The target is an HxlR family transcriptional regulator from Actinomycetes.

Target sequence: MTQLGQYTCGLDAAFAVVDGKWKPLILWELQEGPKRFNALHRSLPGVSQKMLTQHLKELQRHGVVHRESYHEVPPRVEYSMTPVGRELLDALEPLGDWATKHIALICEGEAS

Starting binder: MFEILRGKTQKEVRKIFKDGAPNIVRAGKEEGFSDRQIKKLFDLFYDLALHQAKKEEFRRALNQ

Folding the sequences together gives this model.
Amino acid sequence: MTQLGQYTCGLDAAFAVVDGKWKPLILWELQEGPKRFNALHRSLPGVSQKMLTQHLKELQRHGVVHRESYHEVPPRVEYSMTPVGRELLDALEPLGDWATKHIALICEGEAS
Amino acid sequence: MFEILRGKTQKEVRKIFKDGAPNIVRAGKEEGFSDRQIKKLFDLFYDLALHQAKKEEFRRALNQ
């Protein structure tokens, strides 16, 4: 039974959801808990407010981020990672370990 | 994730990833990943590793 094809298919699906450099970082920051827009923006130096807004809308559409609006004065809006988003990040962790081992150990040798 | 890179600065992470890119390409092809998949994997973990290093540097600065 060939397992590489299973891995490859799941990877393409993951990349369709978290395409670009900012979307994975957004999920990474939300794994700690819900954040308001400005808190999330501060945690992601370099992303513009316009781009962050766009990425959050796309992540909501894919079902990996949830936007909650609390009817207060002034209104409070929070973004959180959904269970699907958590599953996506958990699935990427072994690949991250694999990647860093091949980059750090093979290339640099004596680092620990 | 990224335990091997713990304690590295952003500059060191950039150098490690850039110097290690050929090894990732070779290893990814051996696993059966396409060139597109290998590039996306590299970029994904590069951005995450830099972000993690940036947070560690900021935390250390607060302790000074």

All structures and binding outcomes here are computed predictions, not measurements.

We begin with I24V/L44Q. Binder I24, in helix 1, packs against target W98, A99 and I103, while binder L44, in helix 2, rests on target P24 and L92. Against the parent sequence, predicted binding is far weaker. The model finds no reliable placement for the binder, so there are no new contacts to read. Shrinking one hydrophobic anchor and making another polar could each do harm, and we cannot separate the effects.

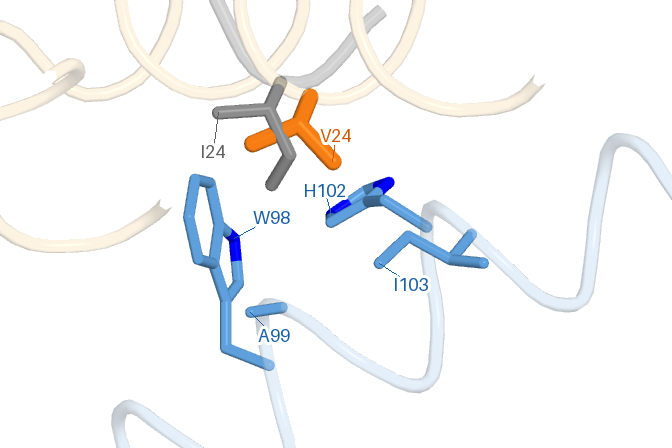
I24V beside target W98, A99, H102 and I103, with the old side chain gray, the new one orange and target residues blue. In every panel, a dashed line is a polar contact in that particular model; the text goes by what most predictions agree on, which may be fewer bonds.

Next, N23H changes a helix 1 residue that lies against target I106. With histidine in place, the binder is expected to bind about as well as before. It keeps the I106 contact, suggesting that this spot accepts either polar side chain. The parent sequence stays.

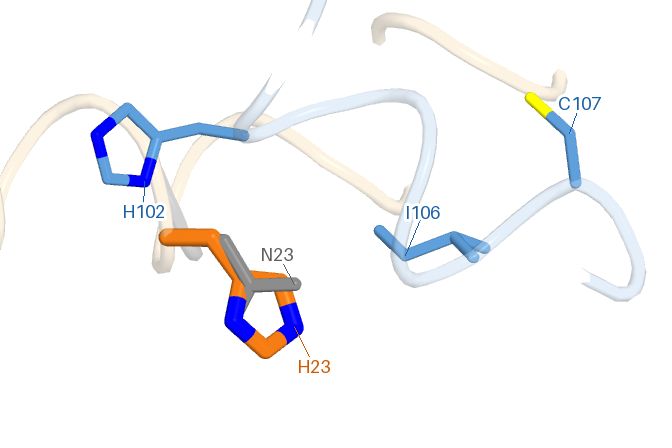
N23H with target H102, I106 and C107.

F2L/D19Q/L44F touches three regions of the binder. F2, in the opening loop, packs on target T100, D19 in helix 1 grazes target C107, and L44 contacts target P24 and L92. The predicted effect on binding is neutral. L2 only brushes T100 and Q19 brushes I106, while F44 keeps its partners and adds target F15. An aromatic ring seems to fit at 44, though gains and losses may cancel here. None of these is kept.

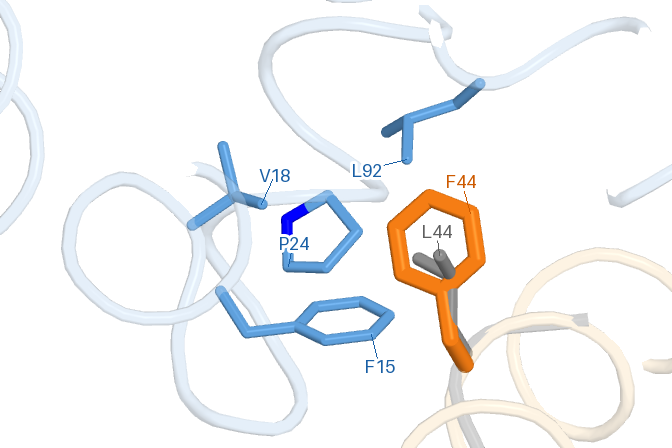
L44F with target F15, V18, P24 and L92.

Now consider I24K/G28I/E31I, all in helix 1 and all facing target W98. Binder I24 and E31 pack on that ring, and G28 is just within reach of it. Relative to the parent sequence, modelled binding is far weaker, and no trustworthy pose emerges. Lysine puts a charge in a hydrophobic site, and isoleucine may crowd the space glycine left open, but no single substitution can be blamed.

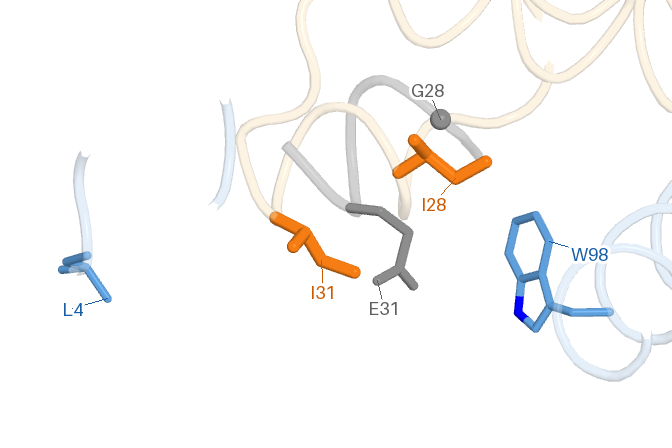
G28I and E31I with target L4 and W98.

M1L alters the binder's first residue, which lies across target W28, E93 and G96. With this substitution, the model suggests essentially unchanged binding. Leucine holds W28 and G96 but not E93, and the salt bridge between binder K40 and target D19 disappears. Neither lost contact seems essential. We keep methionine.

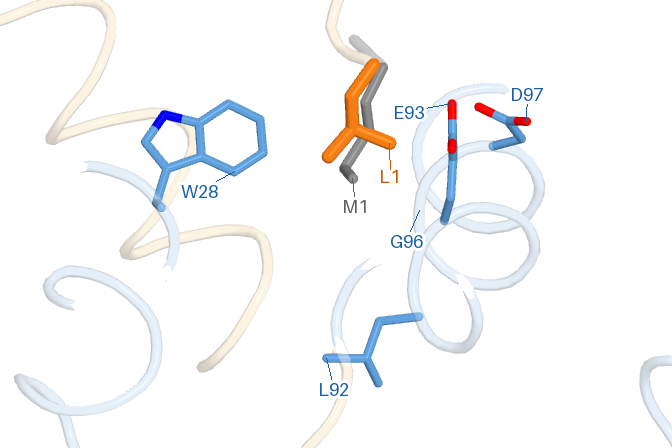
M1L with target W28, L92, E93, G96 and D97.

I24L swaps the side chain against target W98, A99 and I103 for its isomer. The prediction is strongly favorable. Leucine touches the same residues, and the bridge from binder K40 to target D19 drops out, so the contacts do not explain the gain. Leucine branches farther from the backbone and favors helices more than isoleucine does, which may let it settle better here. This candidate becomes the parent sequence.

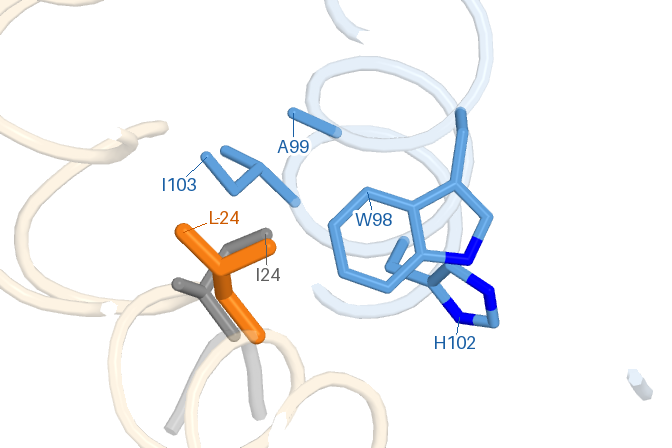
I24L with target W98, A99, H102 and I103.

I4E places a charge in the binder's opening loop, where isoleucine touches target A104. Compared with the parent sequence, predicted binding is equivalent. Glutamate retains A104 and hydrogen bonds to target T100. The new bond may merely repay the cost of taking a charged group partly out of water. Isoleucine stays.

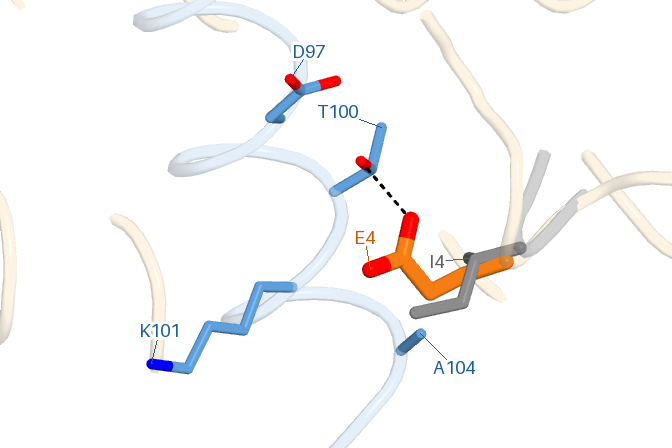
I4E with target D97, T100, K101 and A104.

F17P replaces a helix 1 ring that packs on target I103. With proline there, the binder is expected to bind worse. P17 makes no lasting target contact, and the opening loop shifts: binder F2 trades target T100 for L92 and E93, while binder M1 and I4 lose G96 and A104. Proline lacks both the ring's bulk and a backbone NH for helical hydrogen bonding, and either might unsettle this region. We discard it.

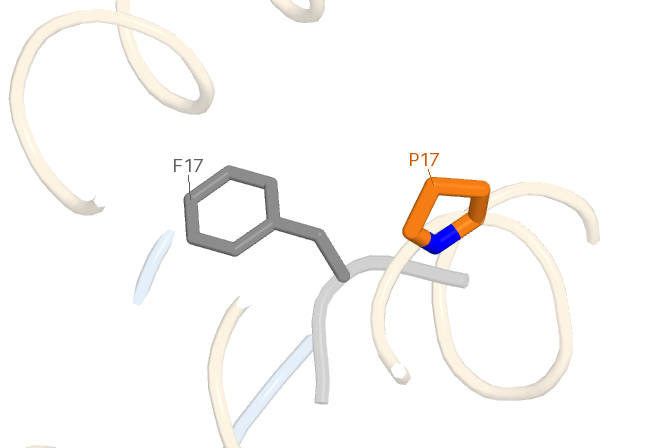
F17P, with the old binder laid onto the new pose and no target residue near enough to draw.

F17V tries a small, branched side chain in place of the same ring on target I103. The computed effect is strongly unfavorable. Valine still reaches I103, but binder F2 loses target T100 and binder L48 loses target P24. Since both replacements disturb contacts elsewhere, the phenylalanine probably supports the binder's shape as well as touching the target. F17 remains.

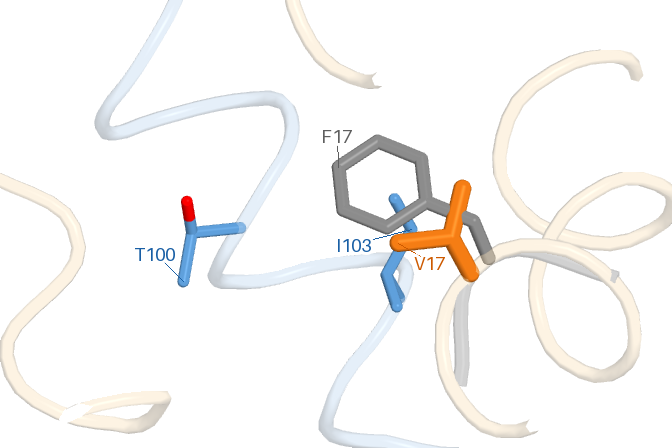
F17V with target T100 and I103.

L41I/Q52I changes helix 2. Binder L41 sits on target L11, F15 and L95, and Q52 makes only glancing contact with target W28. Against the parent sequence, predicted binding is stronger. I41 keeps those partners and adds target W98, while I52 packs properly on W28. Binder D47, H51 and K54 pick up target K21, L44 and P45, respectively, although some other contacts lapse, including binder K55's salt bridge to target E32. Better hydrophobic coverage is a plausible cause, with the credit undivided. Both substitutions enter the parent sequence.

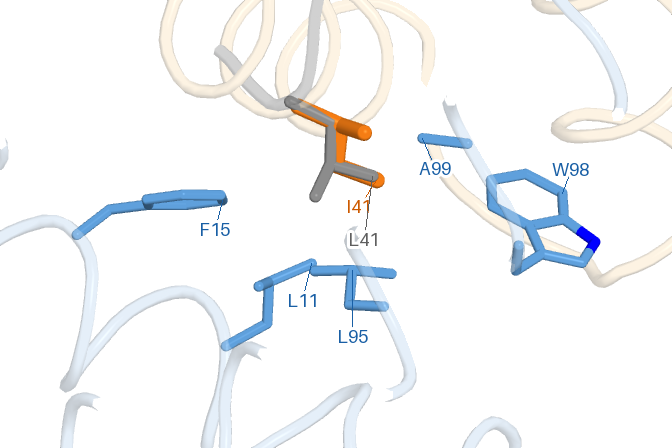
L41I with target L11, F15, L95, W98 and A99.

E31Y/I41L enlarges binder E31, which leans on target W98, and restores leucine at 41, where isoleucine contacts target L11, F15, L95 and W98. With this pair, the binder is modelled to bind worse. Y31 touches target L4 instead of W98, and L41 retains only L11 and F15. Uncovering W98 and L95 may account for the decline, through either substitution or both. The parent sequence stands.

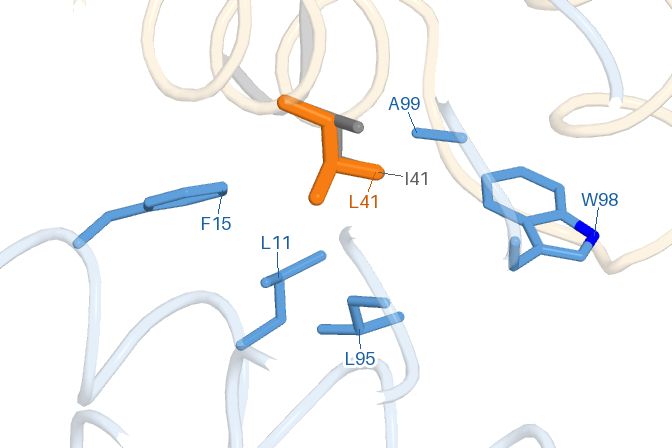
I41L with target L11, F15, L95, W98 and A99.

F42W/L48M/K54R runs along helix 2. Binder F42 packs on target I103, L48 on target L25 and W28, and K54 on target P45. The predicted effect is favorable. W42 now only skims I103, but M48 adds target P24, and R54 keeps P45 while hydrogen bonding to the backbone of target S43. Binder K55 also regains its bridge to E32. Flexible methionine may follow the hydrophobic surface better, and arginine offers more hydrogen bond donors than lysine, though neither is tested alone. We carry all three forward.

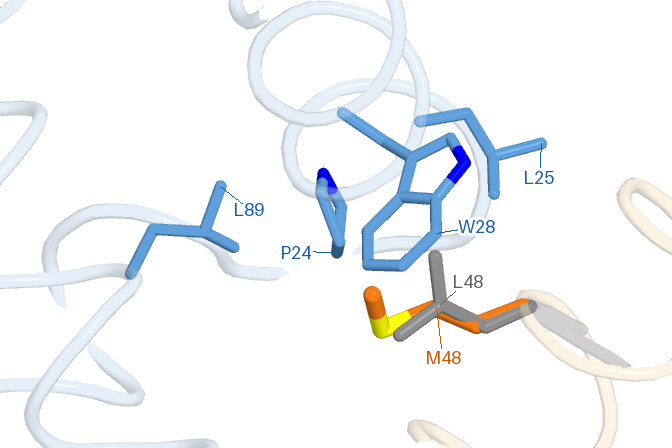
L48M with target P24, L25, W28 and L89.

K40A trims a helix 2 lysine that lies against target F15. Set beside the parent sequence, this candidate is predicted to bind equally well. Alanine still touches F15, so the portion nearest the backbone apparently suffices. Recall that the lysine's salt bridge was already gone after I24L. The substitution is not adopted.

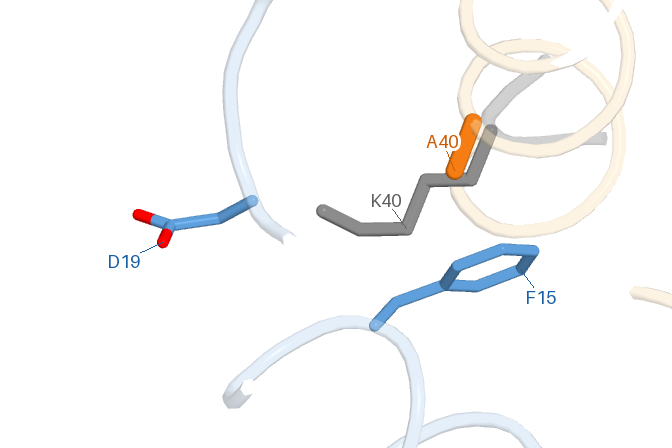
K40A with target F15 and D19.

In I4S/E31M/F33L, binder I4 starts against target T100 and A104, and E31 against target W98. F33, in the loop between helices 1 and 2, spans target T8, L11, L95 and W98. With these substitutions, expected binding is worse. M31 keeps W98, but S4 makes only faint contacts and L33 holds just T8. Binder Q37 and I41 also lose target L11. Since position 4 tolerated glutamate, losing the ring at 33 is a reasonable suspect, though an unproven one. We keep the parent sequence.

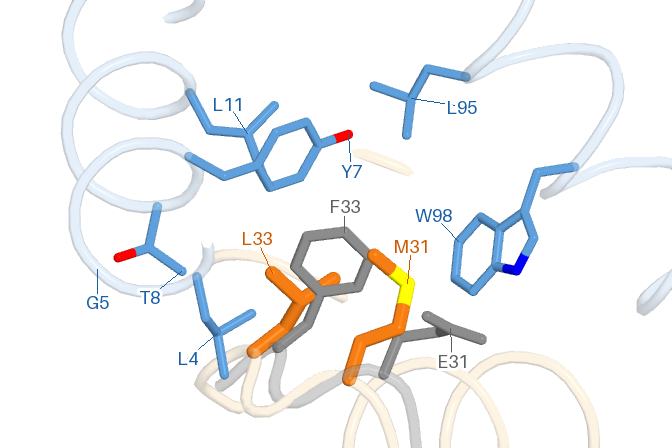
E31M and F33L with target L4, T8, L11, L95 and W98.

F2Y/E31K/I41L adds a hydroxyl to binder F2, which touches target W28 and T100, and reverses the charge of E31 beside target W98. It also returns leucine to 41, where isoleucine now contacts target L11, F15 and L95. The predicted effect is strongly unfavorable. Y2 exchanges W28 for G96, K31 stays on W98, and L41 again lets go of L95. That recurring loss argues for isoleucine, but both I41L candidates also change E31, so the cause remains ambiguous. The candidate is set aside.

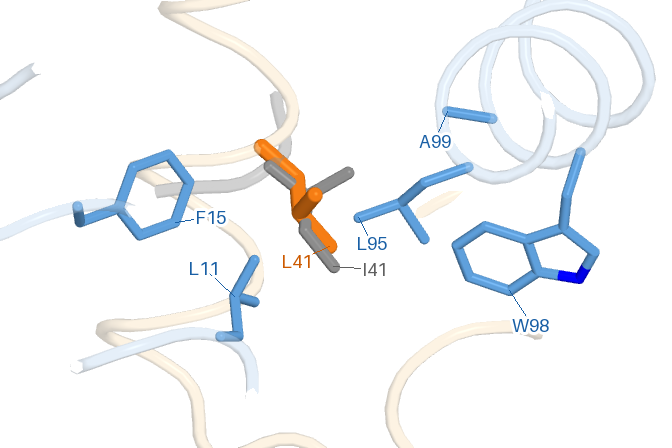
I41L among target L11, F15, L95, W98 and A99.

L24P puts proline into helix 1, where leucine packs on target W98, A99 and I103. Versus the parent sequence, computed binding is far weaker. P24 of the binder retains only I103, and binder M1, I16 and M48 lose target G96, A104 and P24, respectively. Proline probably both underfills the site and distorts the helix. Leucine stays.

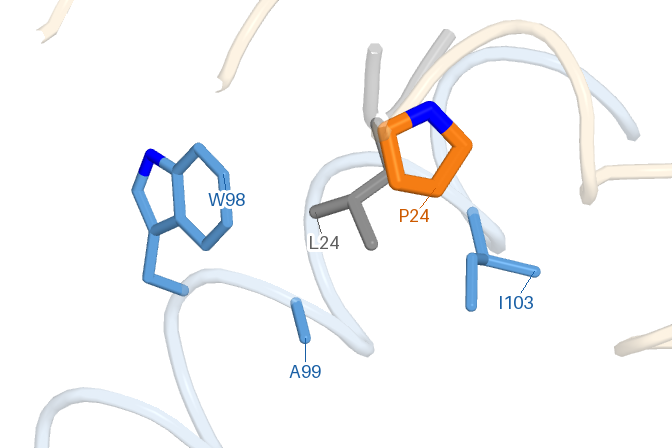
L24P with target W98, A99 and I103.

The best design overall is therefore I24L/L41I/F42W/L48M/Q52I/K54R. It has a confidently modelled interface and is predicted to bind far better than the starting binder.

Final sequence: MFEILRGKTQKEVRKIFKDGAPNLVRAGKEEGFSDRQIKKIWDLFYDMALHIARKEEFRRALNQ

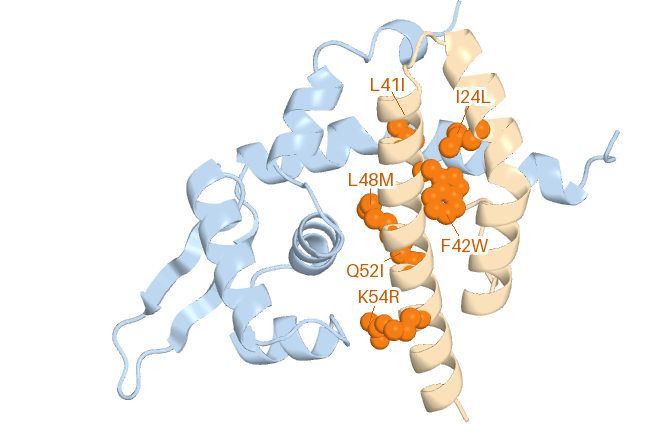
The final complex, with the target pale blue, the binder pale orange and side chains that differ from the start as orange spheres.

The predictions favor a binder that covers this target's hydrophobic helical surfaces with well-fitted nonpolar side chains. The clearest preference is leucine at binder position 24, against target W98, A99 and I103, with phenylalanine at 17 alongside on I103. Around target L11, F15 and L95, the favored design has F33 and I41. Binder L44 and F45 continue the hydrophobic face over target L92 and G96, and M48 and I52 cover the region around target W28. At the polar edge, binder H51 and K55 pair with target E29, K55 also with E32, and R54 with the S43 backbone. Support for the choices at 33, 41, 42, 48, 52 and 54 comes only from combined substitutions.

Binder positions 1, 4, 23 and 40 each tolerate the alternative tried alone, with no predicted gain. The predictions argue against proline at 17 or 24 and valine at 17. More tentatively, they disfavor a smaller or charged residue at 24, a polar one at 44, loss of the ring at 33, and replacement of E31, which is changed only alongside other residues and always in candidates predicted to bind worse.